Shaping an antibody against the ribonuclease VapC

The surface covered here belongs to the ribonuclease VapC from an unclassified Sphingopyxis. It combines leucine-rich helices, an acidic loop and the arginine at the end of the chain, so a binder meets greasy and charged patches side by side. Our binder is an antibody Fv, made of a heavy and a light variable domain. All structures and effects described below are computer predictions, not measurements.

The target: MTTVLDASAILALLLDETGSNIVLDQLADAHLSTVNMSEAIAKLAERGIGTGQVRRQIERLELHIHDFDADQAERAAALRPLTKPFGLSLGDRACLALAQRLGVPVLTSDRRMADAAPAADLQIDTIR

The starting antibody: VH: QVQLQQSGAELVRPGTSVKVSCKASGYRFSVASMEWIKQRPGQGLEWIGVIRHLFDIVNYNEKFRVKATLTADKSSSTAYMQLSSLTSDDSAVYFCARGVLDYWGQGTLVTVSA VL: DIVMTQAAPSVPVTPGESVSISCRSSKSLVDENGDIELFWFLQRPGQSPQVLIYRASNRYSGVPDRFSGSGSGTAFTLRISRVEAEDVGVYYCMQRVEQPLTFGSGTRLEIK

Computed backbone of the complex, before any changes:
Amino acid sequence: MTTVLDASAILALLLDETGSNIVLDQLADAHLSTVNMSEAIAKLAERGIGTGQVRRQIERLELHIHDFDADQAERAAALRPLTKPFGLSLGDRACLALAQRLGVPVLTSDRRMADAAPAADLQIDTIR
Amino acid sequence: QVQLQQSGAELVRPGTSVKVSCKASGYRFSVASMEWIKQRPGQGLEWIGVIRHLFDIVNYNEKFRVKATLTADKSSSTAYMQLSSLTSDDSAVYFCARGVLDYWGQGTLVTVSA
Amino acid sequence: DIVMTQAAPSVPVTPGESVSISCRSSKSLVDENGDIELFWFLQRPGQSPQVLIYRASNRYSGVPDRFSGSGSGTAFTLRISRVEAEDVGVYYCMQRVEQPLTFGSGTRLEIK
């Protein structure tokens, strides 16, 4: 099943959190924005793991990694009015923008993102 | 379909070592962690530890830190647990389980007998 | 280590009736994400444990809806409605909020 992962989903896998099995079982066709990759790297770097090491571990997952280009930046900006009531960050909107471009669901552990599904006109599934 | 196939029963003498294998299929072995659990006959479950293949680290229950050694061979999708200096207290069924304990192997009976 | 207590070593039940199995933890099982990291497993005779409930109240895929979990903080309940013969076995609670992972001593469900 084709999905887009947000930072919380990829972190669940990297940190062995509850819900990681759902992410694991969908890795074959999983997609990640470089914005969310950066968030995951930063989060693990706060735990003392070198950023290069975290990047190598993310690359071992063999995800389809997508650069956050100008088109994606415009899509993410357009989502702000629709998602502002839910408190979604730029990183969250980058994830949703990628999901919109690909026409596929999002996996997240963030309830606020899941709650925004009707407003964003996307399928957003929680992993825990 | 996720499967964890463990090696067969072992009958061993005190003071020796034994190595139990757990061969995984149906998922990306190198990404998921592998847990090991002990169950003595008619008793409850004890967590031995976890091997996290993605980061090449192992966390042990301190009770088992000297007793057990967890390893893996990513190329064969096989996790191993070695138990050393065996005593009768080590007689148990040992399970491997995929991280978050959603799939379990069939168990390996280890019997330590003089 | 977090101690998980299942006070009842066994619970008899008549087929078709409901039963509740209790579990208590020595410490809150709420993790840094606000999730309750309490799990329920069933081990049928001669089999490996199988997960029934995750995060206190969520049924794992393929688990019948007659199994339900509840509780918060340090006290948890597994409820089995309309008990069937295949439900015979030992039920374990487990916490995954911190290592080492710890299990309750188990509660055997017996058909009387």

Heavy-chain residues carry the prefix H:, light-chain residues carry L:, and residues without a prefix belong to the target. Numbering runs sequentially along each chain and follows no antibody scheme. Each step mutates the working design, meaning the best one so far, and is compared with it.

We begin with L:Tyr60Glu in CDR-L2, where the tyrosine only grazes Asn21. The variant ranks worse, so the starting antibody remains the working design. The glutamate finds no lasting partner, and L:Arg55 loses its hydrogen bond to the backbone of Arg128. An added negative charge may be unwelcome near this partly acidic surface.

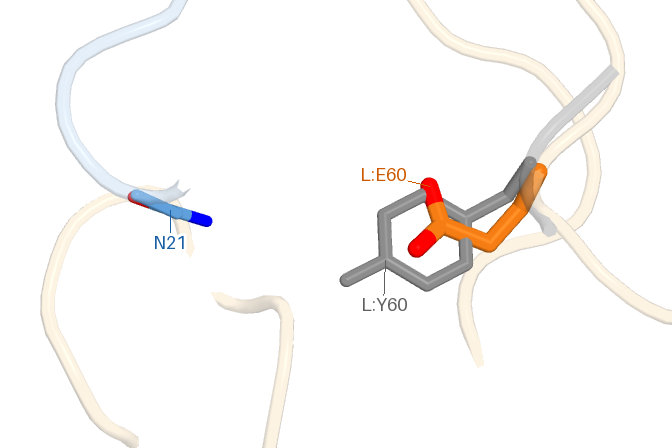
L:Tyr60Glu beside Asn21, with the old side chain in gray, the new one in orange and the target in blue. The close-ups each come from a single predicted structure, whose polar contacts are dashed; only those that persist from model to model count as bonds in the text.

Next comes L:Asn33Lys + L:Arg96Tyr. The CDR-L1 asparagine rests against Arg128, while the CDR-L3 arginine forms a salt bridge with Asp16 and a hydrogen bond to its backbone. The pair is predicted to bind more tightly and joins the working design. The lysine makes a salt bridge with Glu17, though it also sits near the positive Arg128. The tyrosine gives up the Asp16 salt bridge, keeps the backbone bond and packs on Thr18. Both plausibly suit the acidic loop, but this step cannot divide the credit.

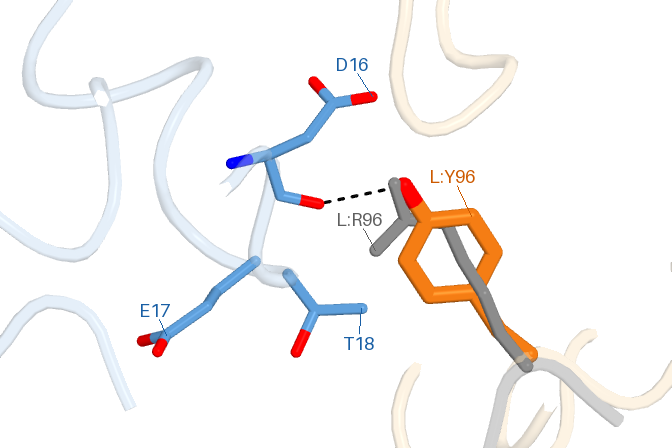
L:Arg96Tyr with Asp16, Glu17 and Thr18.

H:Arg28Lys alters a CDR-H1 arginine that hydrogen bonds to the backbone of Arg60 and Leu61. The ranking hardly moves, and arginine stays. Lysine keeps the bond to Leu61 and leans on Leu27, suggesting that either long, positive side chain can do this job.

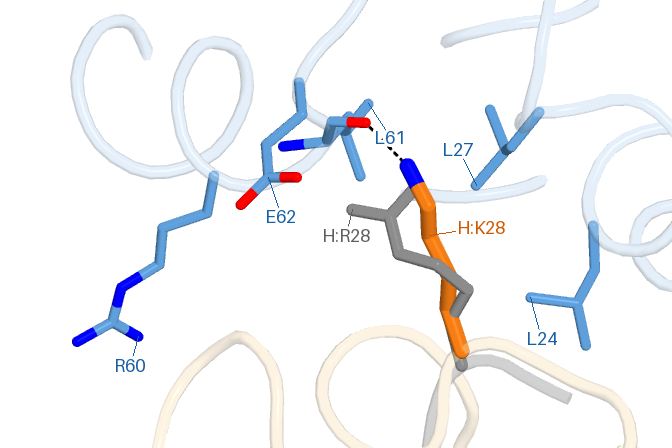
H:Arg28Lys among Leu24, Leu27, Arg60, Leu61 and Glu62.

In CDR-H3, H:Arg98Tyr replaces a residue that lies against Leu24 and forms a salt bridge with Asp25. This variant is expected to be a far weaker binder and is discarded. It yields no reliable binding arrangement, so there are no new contacts to interpret. A rigid, neutral ring presumably cannot stand in for arginine's reach and charge.

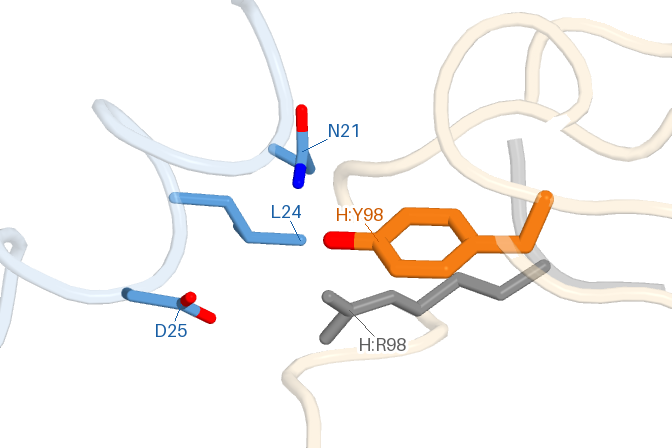
H:Arg98Tyr with Asn21, Leu24 and Asp25.

H:Leu54Gln changes a CDR-H2 leucine that nestles against Leu14, Gln57 and Leu61 while its backbone bonds to Arg60. The result ranks far worse, and leucine is retained. Glutamine manages only a backbone hydrogen bond to Gln57, and H:Val31 loses touch with Leu13 and Leu24. A polar amide is probably a poor match for this cluster of leucines.

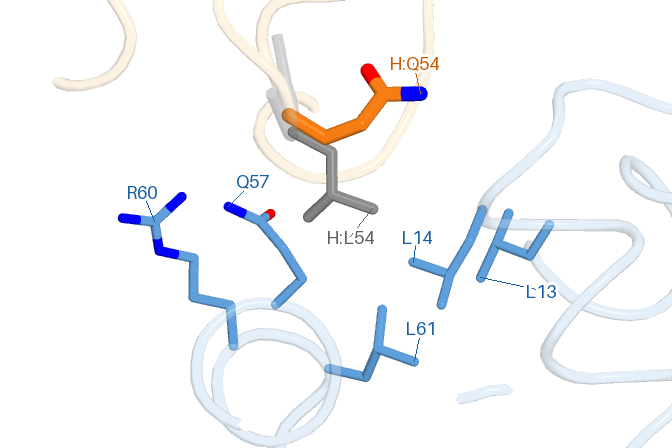
H:Leu54Gln with Leu13, Leu14, Gln57, Arg60 and Leu61.

Next door, H:Phe55Trp enlarges a ring that sits on Leu14 and Gln57. Binding is predicted to tighten, and the mutation is carried forward. Tryptophan keeps those contacts, extends to Leu44, Ile49 and Gln53, and hydrogen bonds to the backbone of Leu14. It seems to fill room that phenylalanine leaves empty, while offering a ring NH that phenylalanine lacks.

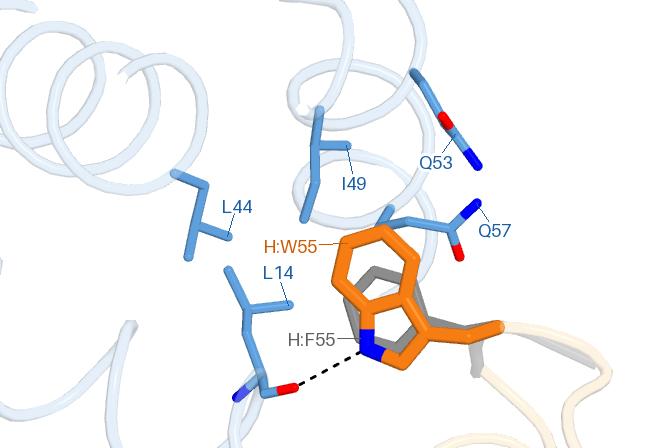
H:Phe55Trp with Leu14, Leu44, Ile49, Gln53 and Gln57.

L:Asp31Asn + L:Glu98Gln neutralizes acids in CDR-L1 and CDR-L3, neither of which has a lasting contact with the target. The design ranks about the same and is not adopted. The amides make no steady contacts either, so these charges appear to matter little. A bond from the H:His53 backbone to Arg60 shows up elsewhere, with no evident benefit.

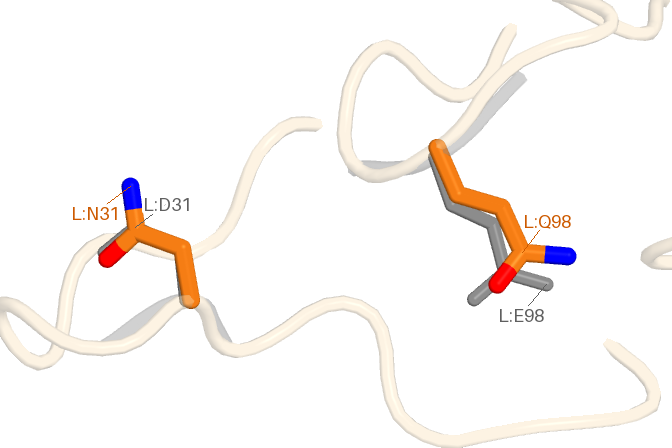
L:Asp31Asn + L:Glu98Gln, with no target residue near enough to draw.

With H:Val100Pro we return to CDR-H3, where the valine packs on Asn21. The mutant is predicted to bind more weakly and is dropped. Proline lies on Thr18 instead, H:Ala32 leaves Leu24, and H:Arg52 loses its salt bridge with Asp16. Proline's constrained backbone may reshape this short loop and unsettle its neighbors.

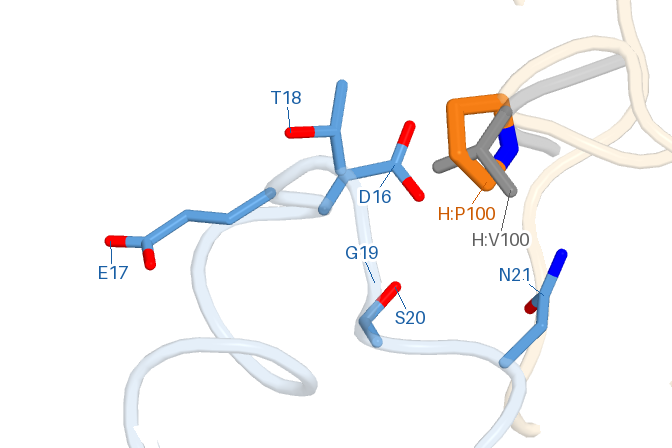
H:Val100Pro beside the target stretch from Asp16 to Asn21.

The following step is H:Asp102Ala + L:Lys33Asn. The CDR-H3 aspartate touches Asn21 but lies close to the similarly charged Asp25, and the lysine pairs with Glu17. Together the mutations rank worse, so neither is kept. Alanine still touches Asn21 and removes the like-charge encounter, while the restored asparagine merely brushes Arg128. Losing the Glu17 salt bridge could explain the decline, although the alanine may also contribute.

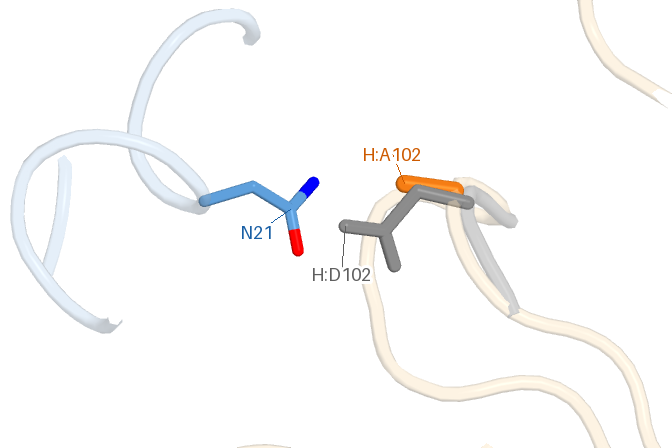
H:Asp102Ala next to Asn21.

L:Asp35Gln swaps a CDR-L1 aspartate that forms a salt bridge with Arg128. The expected result is a weaker binder, and the working design stands. Glutamine holds on to nothing in the target and the other contacts are unchanged, which points to the lost charge pair as the cause.

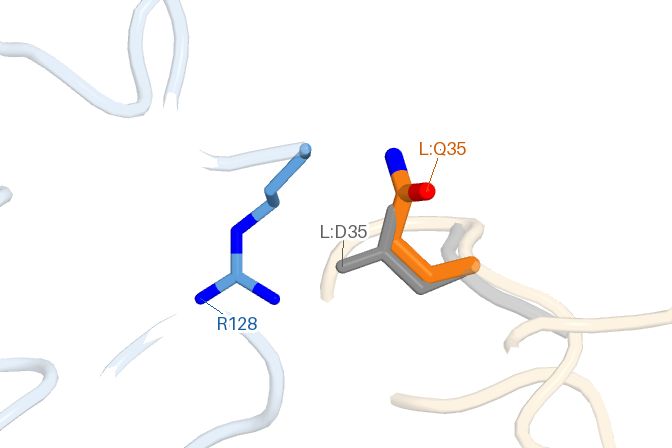
L:Asp35Gln next to Arg128.

In the framework, L:Tyr54Phe removes the hydroxyl from a tyrosine that just reaches Ile22. Predicted binding is essentially unchanged, and tyrosine stays. Phenylalanine has no persistent target contact, so the hydroxyl seems to contribute little at this edge of the interface.

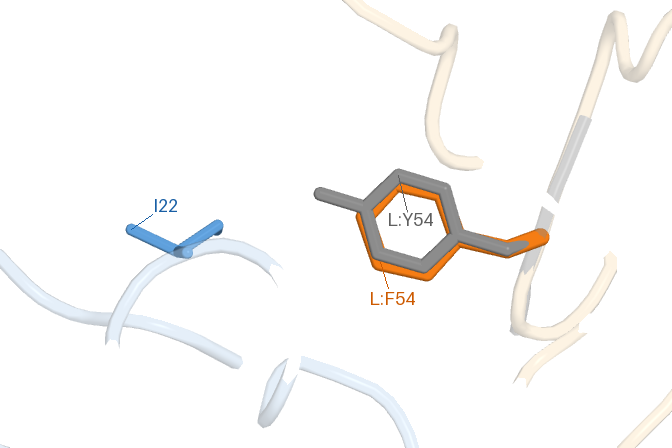
L:Tyr54Phe near Ile22.

H:Arg28Trp revisits the arginine that bonds to the backbone of Arg60 and Leu61. It ranks worse and is set aside. The ring packs on Leu27, Leu61 and Glu62, but the backbone bonds vanish and H:Val31 loses Leu27. Since lysine keeps a backbone bond and is tolerated, this position probably needs a flexible, positive hydrogen bond donor more than extra bulk.

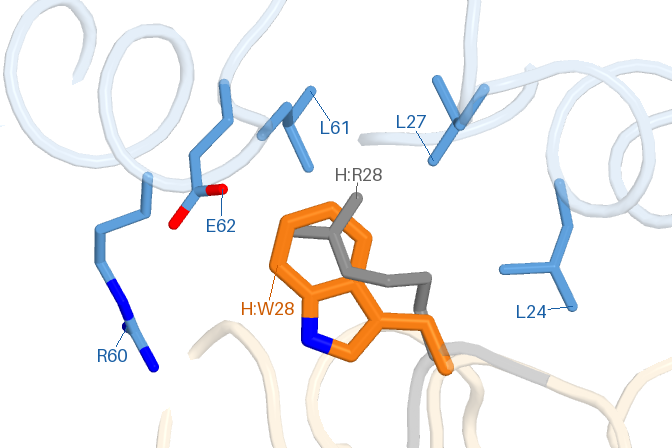
H:Arg28Trp among Leu24, Leu27, Arg60, Leu61 and Glu62.

H:Arg98Lys keeps the positive charge on the residue that contacts Leu24 and Asp25. The variant is predicted to bind more weakly, so arginine remains. Lysine only skims Asn21 and Leu24 and makes no salt bridge with Asp25. Taken with the tyrosine result, this suggests that charge alone is insufficient, and that arginine's longer reach and broad guanidinium group matter here.

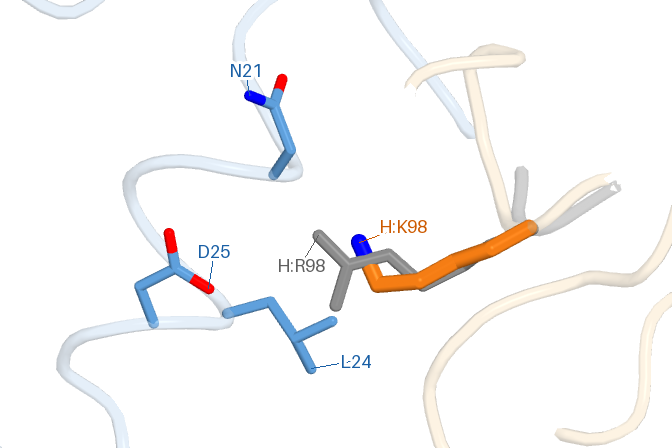
H:Arg98Lys with Asn21, Leu24 and Asp25.

H:His53Leu replaces a CDR-H2 histidine that has only marginal contact with Arg60. This one is expected to be a stronger binder and becomes the working design. The leucine's backbone bonds to Arg60, H:Leu54 packs on Gln57, and H:Arg98 and H:Gly99 engage Asn21, while H:Val31 loses Leu24 and Leu27. The contacts do not clearly explain the gain, since the same backbone bond appeared earlier with histidine, to no effect. Leucine may help indirectly by settling the loop.

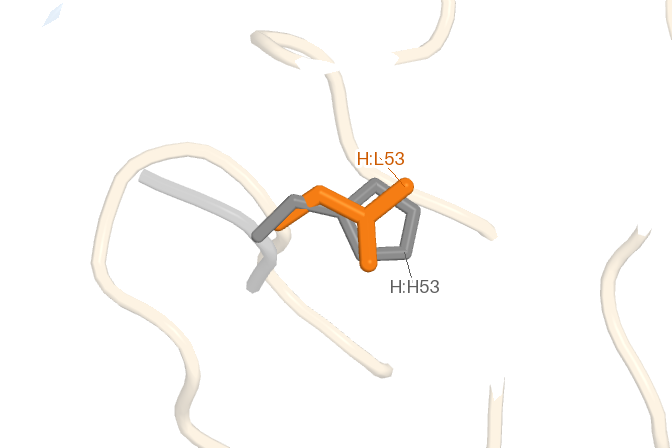
H:His53Leu, with no target residue close enough to be drawn.

The best design overall carries H:His53Leu + H:Phe55Trp + L:Asn33Lys + L:Arg96Tyr. It ranks far better than the starting antibody, and its interface is predicted with confidence.

Its sequence: VH: QVQLQQSGAELVRPGTSVKVSCKASGYRFSVASMEWIKQRPGQGLEWIGVIRLLWDIVNYNEKFRVKATLTADKSSSTAYMQLSSLTSDDSAVYFCARGVLDYWGQGTLVTVSA VL: DIVMTQAAPSVPVTPGESVSISCRSSKSLVDEKGDIELFWFLQRPGQSPQVLIYRASNRYSGVPDRFSGSGSGTAFTLRISRVEAEDVGVYYCMQYVEQPLTFGSGTRLEIK

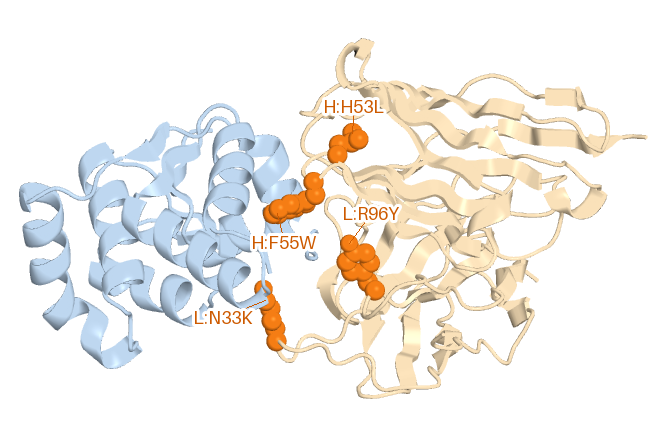
The final complex, with the target in pale blue, the antibody in pale orange and the side chains that differ from the start as orange spheres.

So what does VapC want from a binder? Over the patch around Leu14, Leu44, Ile49 and Leu61, the predictions favor a hydrophobic CDR-H2: leucines at H:53 and H:54, and at H:55 a tryptophan that both packs and bonds to the target backbone. They favor arginine specifically at H:98, lying across Leu24 to reach Asp25, and either arginine or lysine at H:28 for the backbone around Leu61. On the light chain, they favor aspartate at L:35 opposite Arg128, with lysine at L:33 and tyrosine at L:96 together covering the loop from Asp16 to Thr18.

The predictions argue against a polar amide at H:54, lysine or tyrosine at H:98, tryptophan at H:28, proline at H:100, glutamate at L:60 and a neutral amide at L:35. Conservative changes at L:31, L:54 and L:98, which have little or no contact with the target, are expected to make little difference.